# Side-chain replacements in a minibinder against a gibberellin 3-beta-dioxygenase 1-like protein

The starting design, an 80-residue minibinder with two helices and two strands, sat against the strands of a gibberellin 3-beta-dioxygenase 1-like protein from Pentapetalae. Every structure and binding verdict here came from prediction, not measurement.

Target sequence: MEEHMNSTDYLLRVMKYKGPQTSDPKIGLLTHTDQSIFTILYQNEVGGLEVLTKDEKWISYNPSPNSFVVMSGDSLHAWSNGRLHSPLHRVMMSGNETRYCVALFTIPKDGCIIKAPEELVDEEHPLLYKPFDFAELLNYRYSEKGLRDKNVLRAYCGV

Starting design: GESSFFRILKQYFIILIDDDDDDDEIDEEAYEELLKFLKFLEDMLGGKYKAKLIEATKSKLGNGVPKVEFVFKLEEKKEN

A model of the two together, with the target as the first chain:
Amino acid sequence: MEEHMNSTDYLLRVMKYKGPQTSDPKIGLLTHTDQSIFTILYQNEVGGLEVLTKDEKWISYNPSPNSFVVMSGDSLHAWSNGRLHSPLHRVMMSGNETRYCVALFTIPKDGCIIKAPEELVDEEHPLLYKPFDFAELLNYRYSEKGLRDKNVLRAYCGV
Amino acid sequence: GESSFFRILKQYFIILIDDDDDDDEIDEEAYEELLKFLKFLEDMLGGKYKAKLIEATKSKLGNGVPKVEFVFKLEEKKEN
Repeated sequence: MEEHMNSTDYLLRVMKYKGPQTSDPKIGLLTHTDQSIFTILYQNEVGGLEVLTKDEKWISYNPSPNSFVVMSGDSLHAWSNGRLHSPLHRVMMSGNETRYCVALFTIPKDGCIIKAPEELVDEEHPLLYKPFDFAELLNYRYSEKGLRDKNVLRAYCGV
Repeated sequence: GESSFFRILKQYFIILIDDDDDDDEIDEEAYEELLKFLKFLEDMLGGKYKAKLIEATKSKLGNGVPKVEFVFKLEEKKEN
């Protein structure tokens, strides 16, 4: 993990979601996984973040003062050979208030190949993802096919 | 109750992108406020990182809500 941290870049995404002025939920951000290593979210008190559990049930995050949401991304999921979960999530907006969110993404540096260590691959845990370059994964993510896929990592490099 | 960080963030969003304006271009006044916002980010990060704007978008998914996004790459400053 520490060696992995020395090979990272950072993106900061600052987002404003306008309230839809209705009690019926409206999409703020379509269902997806993050391609990052880690994603750290900090937001105001306006809810809307939903995370899909392994039981395929949506959990709503209730914002709490001075707290952060930390999620593993696809890069960490692939590196751990599936041991760390990269959750599907979305933003659903209702009501009149504006949601403000800041997301810090840690990402692999240019030219870094994401590859599960041999120690994490055995008969009980077969390799799940072919080694990949992060920039190529992002190119796929924003391609015509990738924009339609909910599970970009599996589509791009699943074994 | 909002934190002072989100109060400052709101101010920059109002100045930089008008929700009622169809023009996607950033004017000179908006650009100057963006530079102040970048300095605020750099100061908040203790001066160890430089923020470079790489994307600014205003979007609305069909049946969704309007969304404004800024994406910055954070680069560690090199020591002399």

Residues belong to the binder unless marked as the target's. In the second strand, Pro66, Val68, Phe70, Phe72 and Leu74 formed backbone hydrogen bonds with target Lys18, Lys16, Val14, Leu12 and Tyr10, respectively. From the first helix, Phe5, Phe6, Leu9 and Phe13 covered a largely hydrophobic patch including target Val14, Tyr42, Tyr100 and Val102. This design was the first reference, and any variant that beat the reference succeeded it.

## Round 1: Leu9 to Tyr, Asp19 to Phe

The pair underperformed heavily in silico. Leu9 had rested on target Val14, and loop residue Asp19 had formed a salt bridge with target Lys16. Crowding by tyrosine or loss of that bridge could be responsible, but the variant could not be placed reliably.

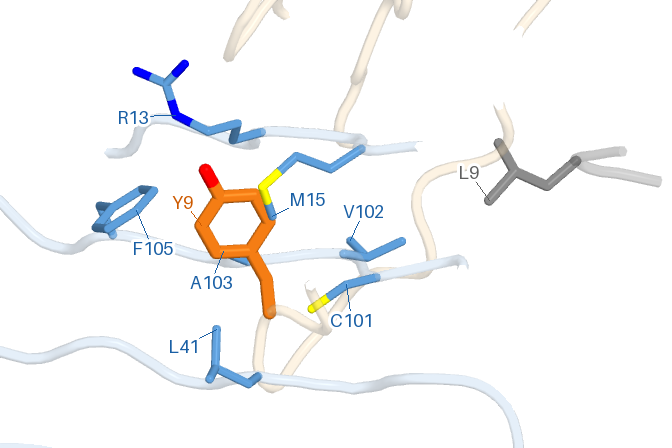
Leu9 to Tyr overlaid on the reference pose, with the old side chain gray, the new one orange, and target residues including Arg13, Met15 and Val102 blue. These views use one predicted model apiece and draw its polar contacts as dashes; the discussion ignores those that don't recur across predictions.

## Round 2: Phe5 to Glu, Val68 to Trp

Predicted affinity fell steeply, leaving no trustworthy pose. Phe5 had touched target Val102, an unlikely partner for a carboxylate. Tryptophan may also have been too bulky where Val68 paired with target Lys16.

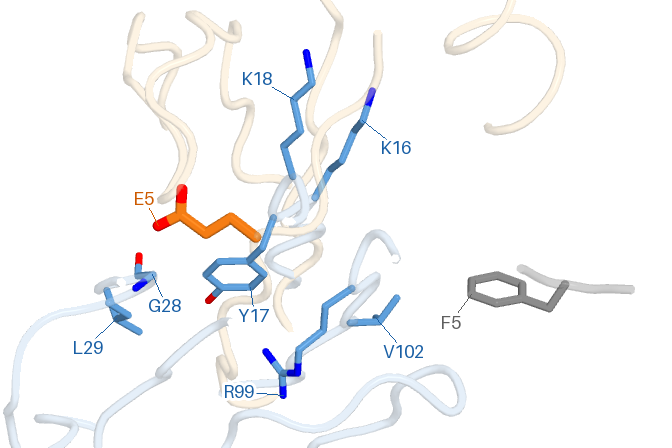
Phe5 to Glu on the reference pose, with target residues including Lys16, Arg99 and Val102.

## Round 3: Lys10 to Leu

This replacement outperformed the reference in silico and was kept. In the first helix, Lys10 had only grazed target Tyr100, whereas leucine nestled against target Tyr42, Gln43, Asn44, Tyr100, Cys101 and Val102. Phe6 also gained target Ile40, Val102 and Leu104. An uncharged, greasy side chain probably suited this patch better.

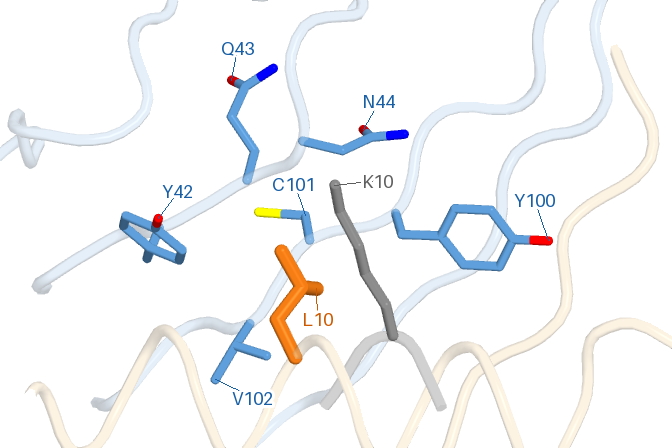
Lys10 to Leu near target Tyr42, Tyr100 and Val102, with the old binder overlaid on the new pose.

## Round 4: Asp18 to Ser, Val68 to Trp, Phe72 to Ser

The variant was far inferior by the score, and its placement was uncertain. Helical Asp18 had hydrogen-bonded to target Tyr100, while Val68 and Phe72 had paired with target Lys16 and Leu12. Serine favors strands less than phenylalanine, so the pairing may have suffered, although no replacement was isolated.

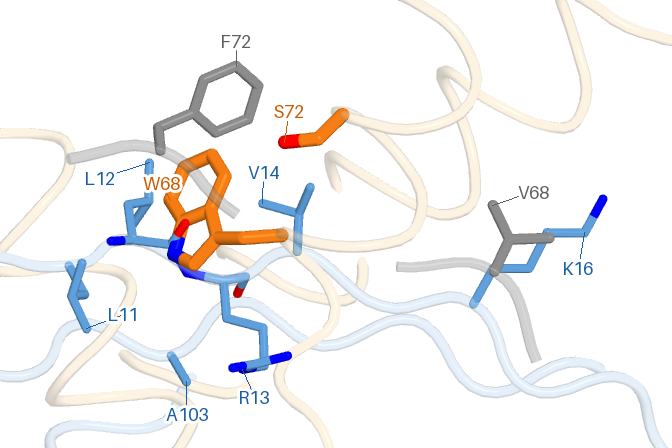
Val68 to Trp and Phe72 to Ser on the reference pose, near target Leu12, Val14 and Lys16.

## Round 5: Arg7 to Lys, Leu74 to Asn

These replacements were expected to reduce affinity greatly. In the first helix, Arg7 had touched target Tyr42 and hydrogen-bonded to target Asn66 and the Pro65 backbone. Leu74 had paired with and leaned on target Tyr10. No dependable pose emerged; polar asparagine may have served that aromatic contact poorly.

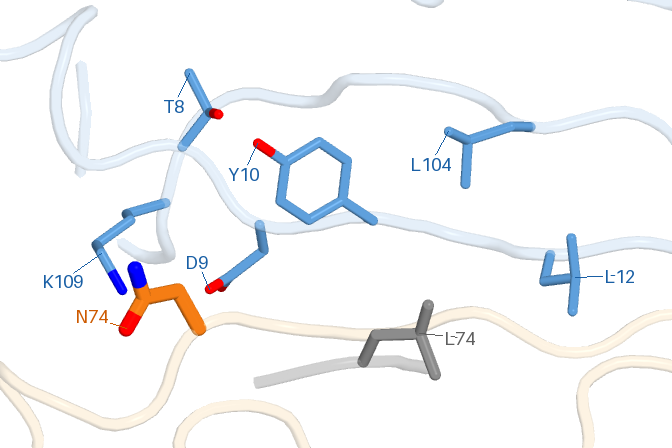
Leu74 to Asn on the reference pose, near target Tyr10 and Leu12.

## Round 6: Leu10 to Ile, Phe13 to Val, Pro66 to Phe

Predicted affinity fell sharply, and the binding mode was unresolved. Leu10 had covered the patch around target Tyr100, Phe13 had contacted target Val14, Met15 and Tyr100, and Pro66 had paired with target Lys18. Two beta-branched residues could have weakened the helix.

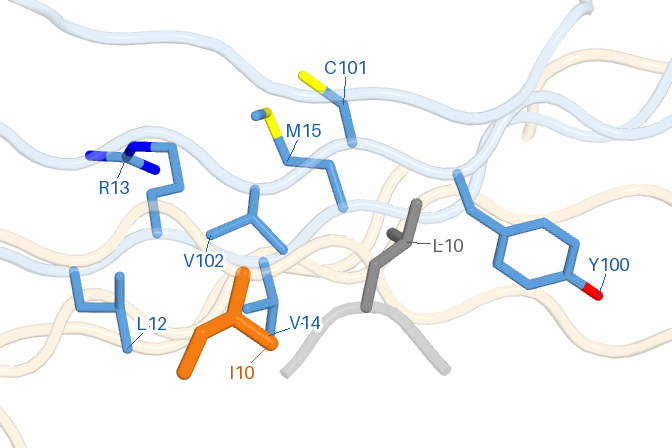
Leu10 to Ile on the reference pose, near target Val14, Tyr100 and Val102.

## Round 7: Ala51 to Val, Val71 to Thr

The pair was superior by the score and entered the reference. Val71 had lain against target Arg13; threonine, similarly shaped but bearing a hydroxyl, hydrogen-bonded to it. Position 51, in the first strand, held no persistent contact either way.

The binder also shifted: Phe13 gained target Val102, Leu16 gained target Val14 and Met15, and Phe6 left target Ile40, Tyr42 and Val102. The new bond or this repacking could explain the gain.

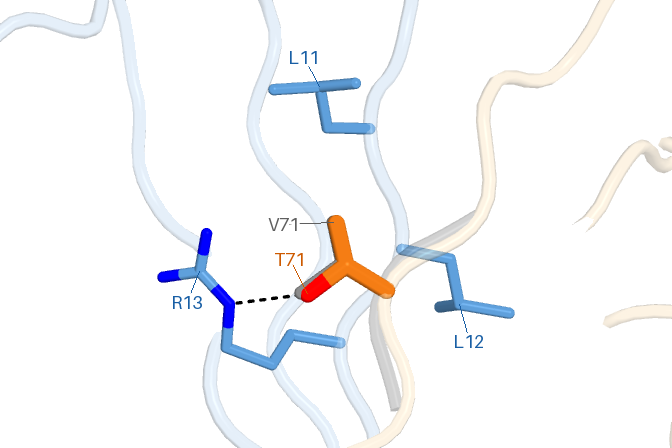
Val71 to Thr beside target Leu11, Leu12 and Arg13.

## Round 8: Leu16 to Phe, Leu45 to Gln

In silico, this variant underperformed by a wide margin. Leu16, in the first helix, had fitted against target Val14, Met15, Lys16 and Tyr100, and Leu45, in the second, against target Leu104. Neither new residue held a contact. The binder moved, pulling Ile17 and Leu34 off target Tyr100 and Phe13 off target Val102, perhaps because of added bulk or polarity.

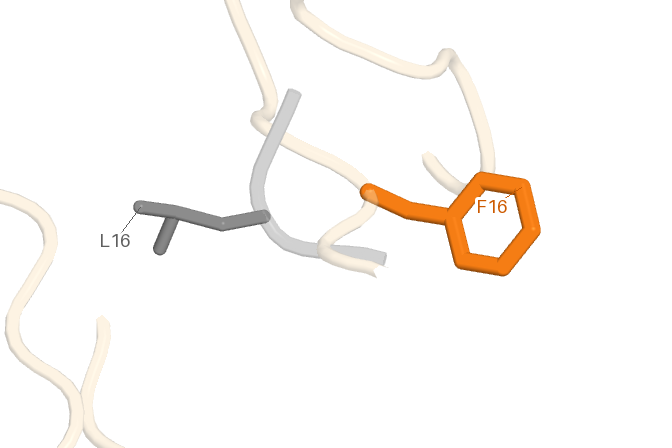
Leu16 to Phe with the old binder overlaid on the new pose and no target residue near enough to draw.

## Round 9: Leu9 to Ser

This single replacement was expected to reduce affinity severely. Leu9 had by now settled on target Leu12, and with serine no credible complex was found. A small polar residue presumably could not sustain that hydrophobic packing.

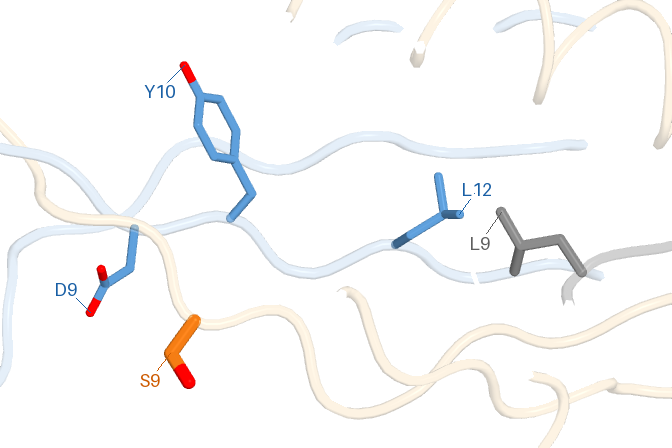
Leu9 to Ser on the reference pose, near target Asp9, Tyr10 and Leu12.

## Round 10: Leu16 to Thr, Leu61 to Asn

By the score, the pair was greatly inferior. Leu16 had occupied the site by target Val14 and Tyr100, and first-strand Leu61 had touched target Leu30. Shorter, more polar threonine may have underfilled its site, though no reliable pose showed this.

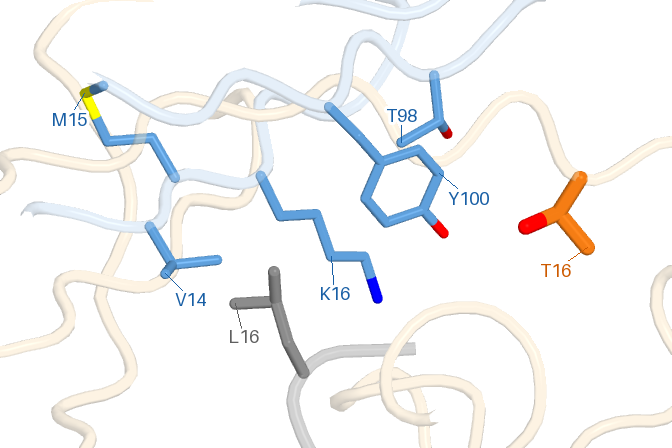
Leu16 to Thr on the reference pose, near target Val14, Lys16 and Tyr100.

## Round 11: Leu16 to Phe, Leu41 to Phe, Leu45 to Glu

A large fall in predicted affinity followed, with no settled placement. Besides altering Leu16 beside target Tyr100, the variant enlarged second-helix Leu41, which had met target Leu12, and put charge where Leu45 had met target Leu104. Crowding and charge burial were both plausible causes.

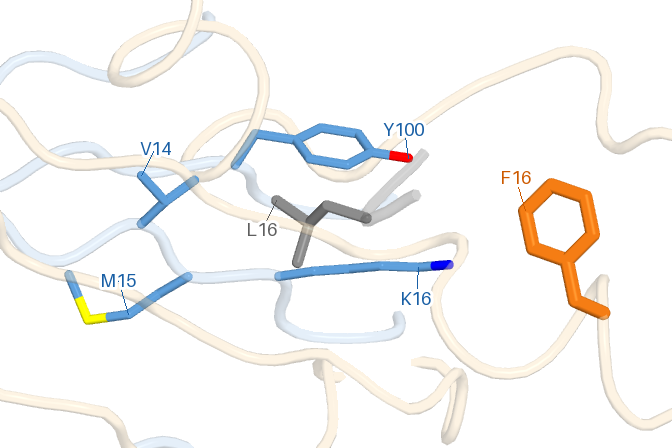
Leu16 to Phe on the reference pose, near target Val14, Met15, Lys16 and Tyr100.

## Round 12: Asp24 to Arg

Predicted affinity was essentially unchanged, and the reference stood. Loop residue Asp24 had only brushed target Lys18, and arginine found no lasting partner. The position was probably too peripheral for charge reversal to matter.

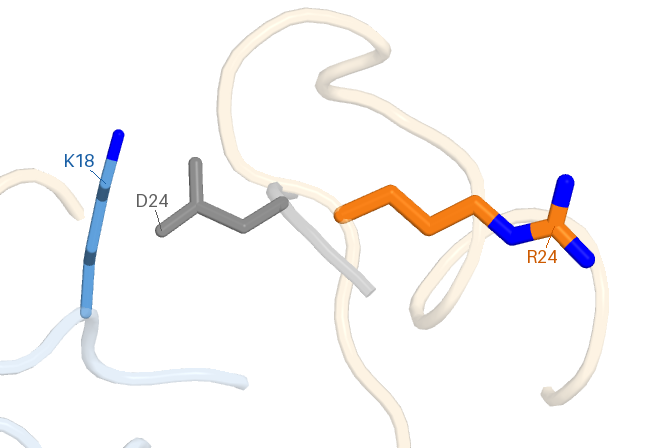
Asp24 to Arg with target Lys18.

## Round 13: Gly64 to Trp

The replacement strongly underperformed in silico. Second-strand Gly64 had skimmed target Lys26 and Ile27. Tryptophan pressed on target Ile27 and Leu30, but the binder shifted, separating Phe13 from target Val102 and Leu16 from target Val14 and Met15. The local gain apparently cost more valuable helix packing.

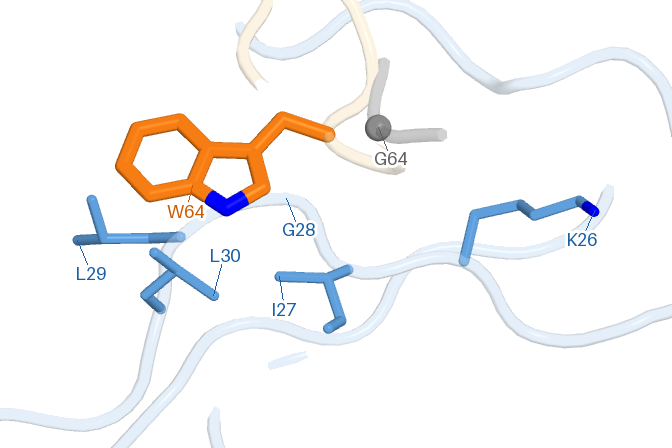
Gly64 to Trp beside target Lys26, Ile27 and Leu30.

## Round 14: Arg7 to Lys, Asp18 to Lys, Pro66 to Met

Predicted affinity rose, and all three were carried forward. Positions 7 and 18 had no stable target contact before or after. Met66 kept the backbone bond to target Lys18 without proline's packing. Nearby, Leu61 moved from target Leu30 to Gly28, Asn63 engaged target Lys26 and the Ile27 backbone, and Val65 released target Tyr17 and Ile27. This rearrangement may have helped, but the contacts singled out no cause.

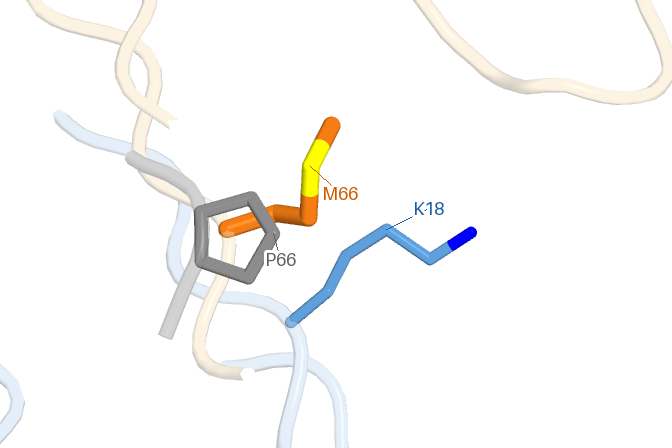
Pro66 to Met beside target Lys18.

## Round 15: Glu2 to Met, Leu61 to Asn

The variant was comparable by the score and was not kept. Loop position 2 remained without a regular partner. Asn61 traded packing on target Gly28 for a hydrogen bond to the backbone of target Ile27. Val65 gained target Gly28, while Asp19 and Lys67 lost hydrogen bonds to target Lys16 and Gly28, so the changes may have cancelled.

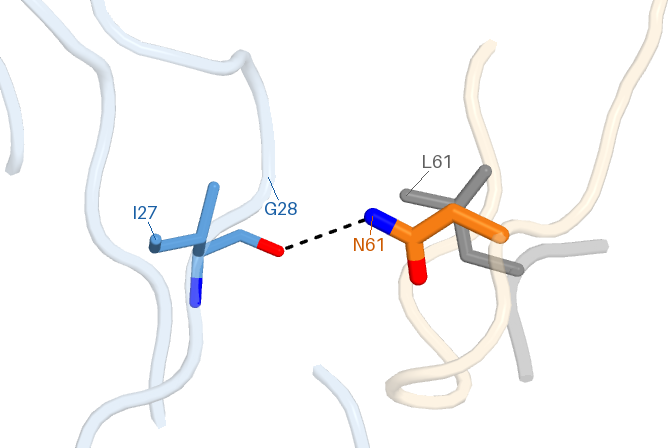
Leu61 to Asn beside target Ile27 and Gly28.

## Round 16: Tyr49 to Phe, Leu61 to Asn, Val68 to Ile

Together these were expected to reduce affinity drastically, and no convincing pose resulted. First-strand Tyr49 had touched target Tyr10 and hydrogen-bonded to the backbone of target Thr8; Val68 had paired with target Lys16. Since Asn61 had just been tolerated, the missing hydroxyl or larger isoleucine seemed likelier causes.

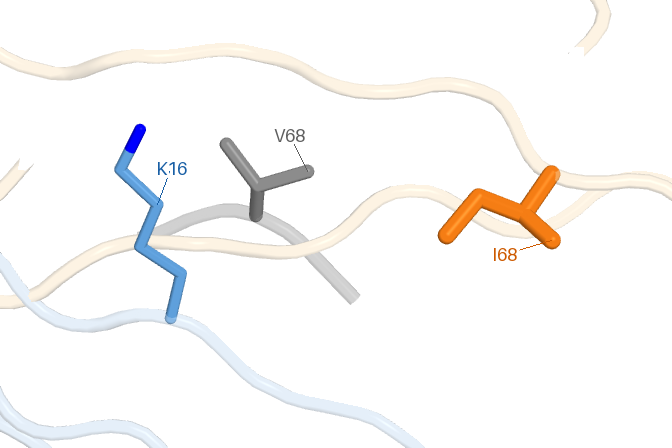
Val68 to Ile on the reference pose, beside target Lys16.

## The final design and what the predictions favored

The round 14 design was best overall, far superior to the start by the score, with a confidently predicted interface. It carried Lys7, Leu10, Lys18, Val51, Met66 and Thr71.

Final design: GESSFFKILLQYFIILIKDDDDDDEIDEEAYEELLKFLKFLEDMLGGKYKVKLIEATKSKLGNGVMKVEFTFKLEEKKEN

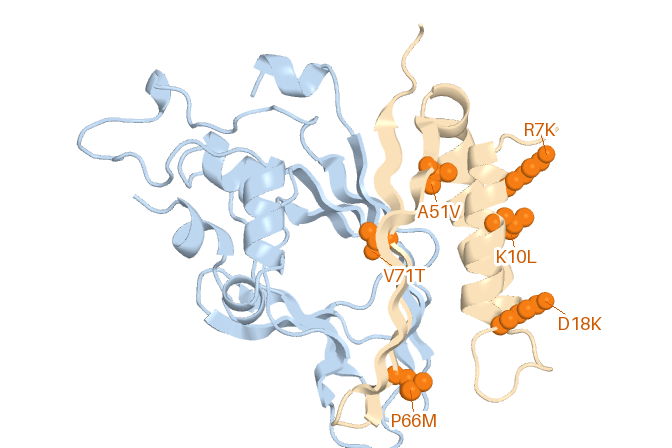
The final complex, with the target pale blue, the binder pale orange and side chains changed from the start as orange spheres.

The predictions favored a strand running from Met66 to Leu74, paired with the target backbone from Lys18 to Tyr10. Polar partners complemented it: Thr71 hydrogen-bonded to target Arg13, while Lys73 and Glu76 formed salt bridges with target Asp110 and Lys109.

They also favored hydrophobic helix faces: leucines at 9 and 41 on target Leu12, Phe13 and Leu16 around target Val14, Ile17 and Leu34 on target Tyr100, and Phe37 on target Tyr42 and Val102. Leu45 and the neighboring strand's Tyr49 covered target Tyr10. Leu10 helped when introduced but was not among the final contacts.

The clearest things to avoid were a small polar residue at 9 and a bulky one at 64. Combined replacements argued, less directly, against resizing Leu16, making Leu45 polar or enlarging Val68.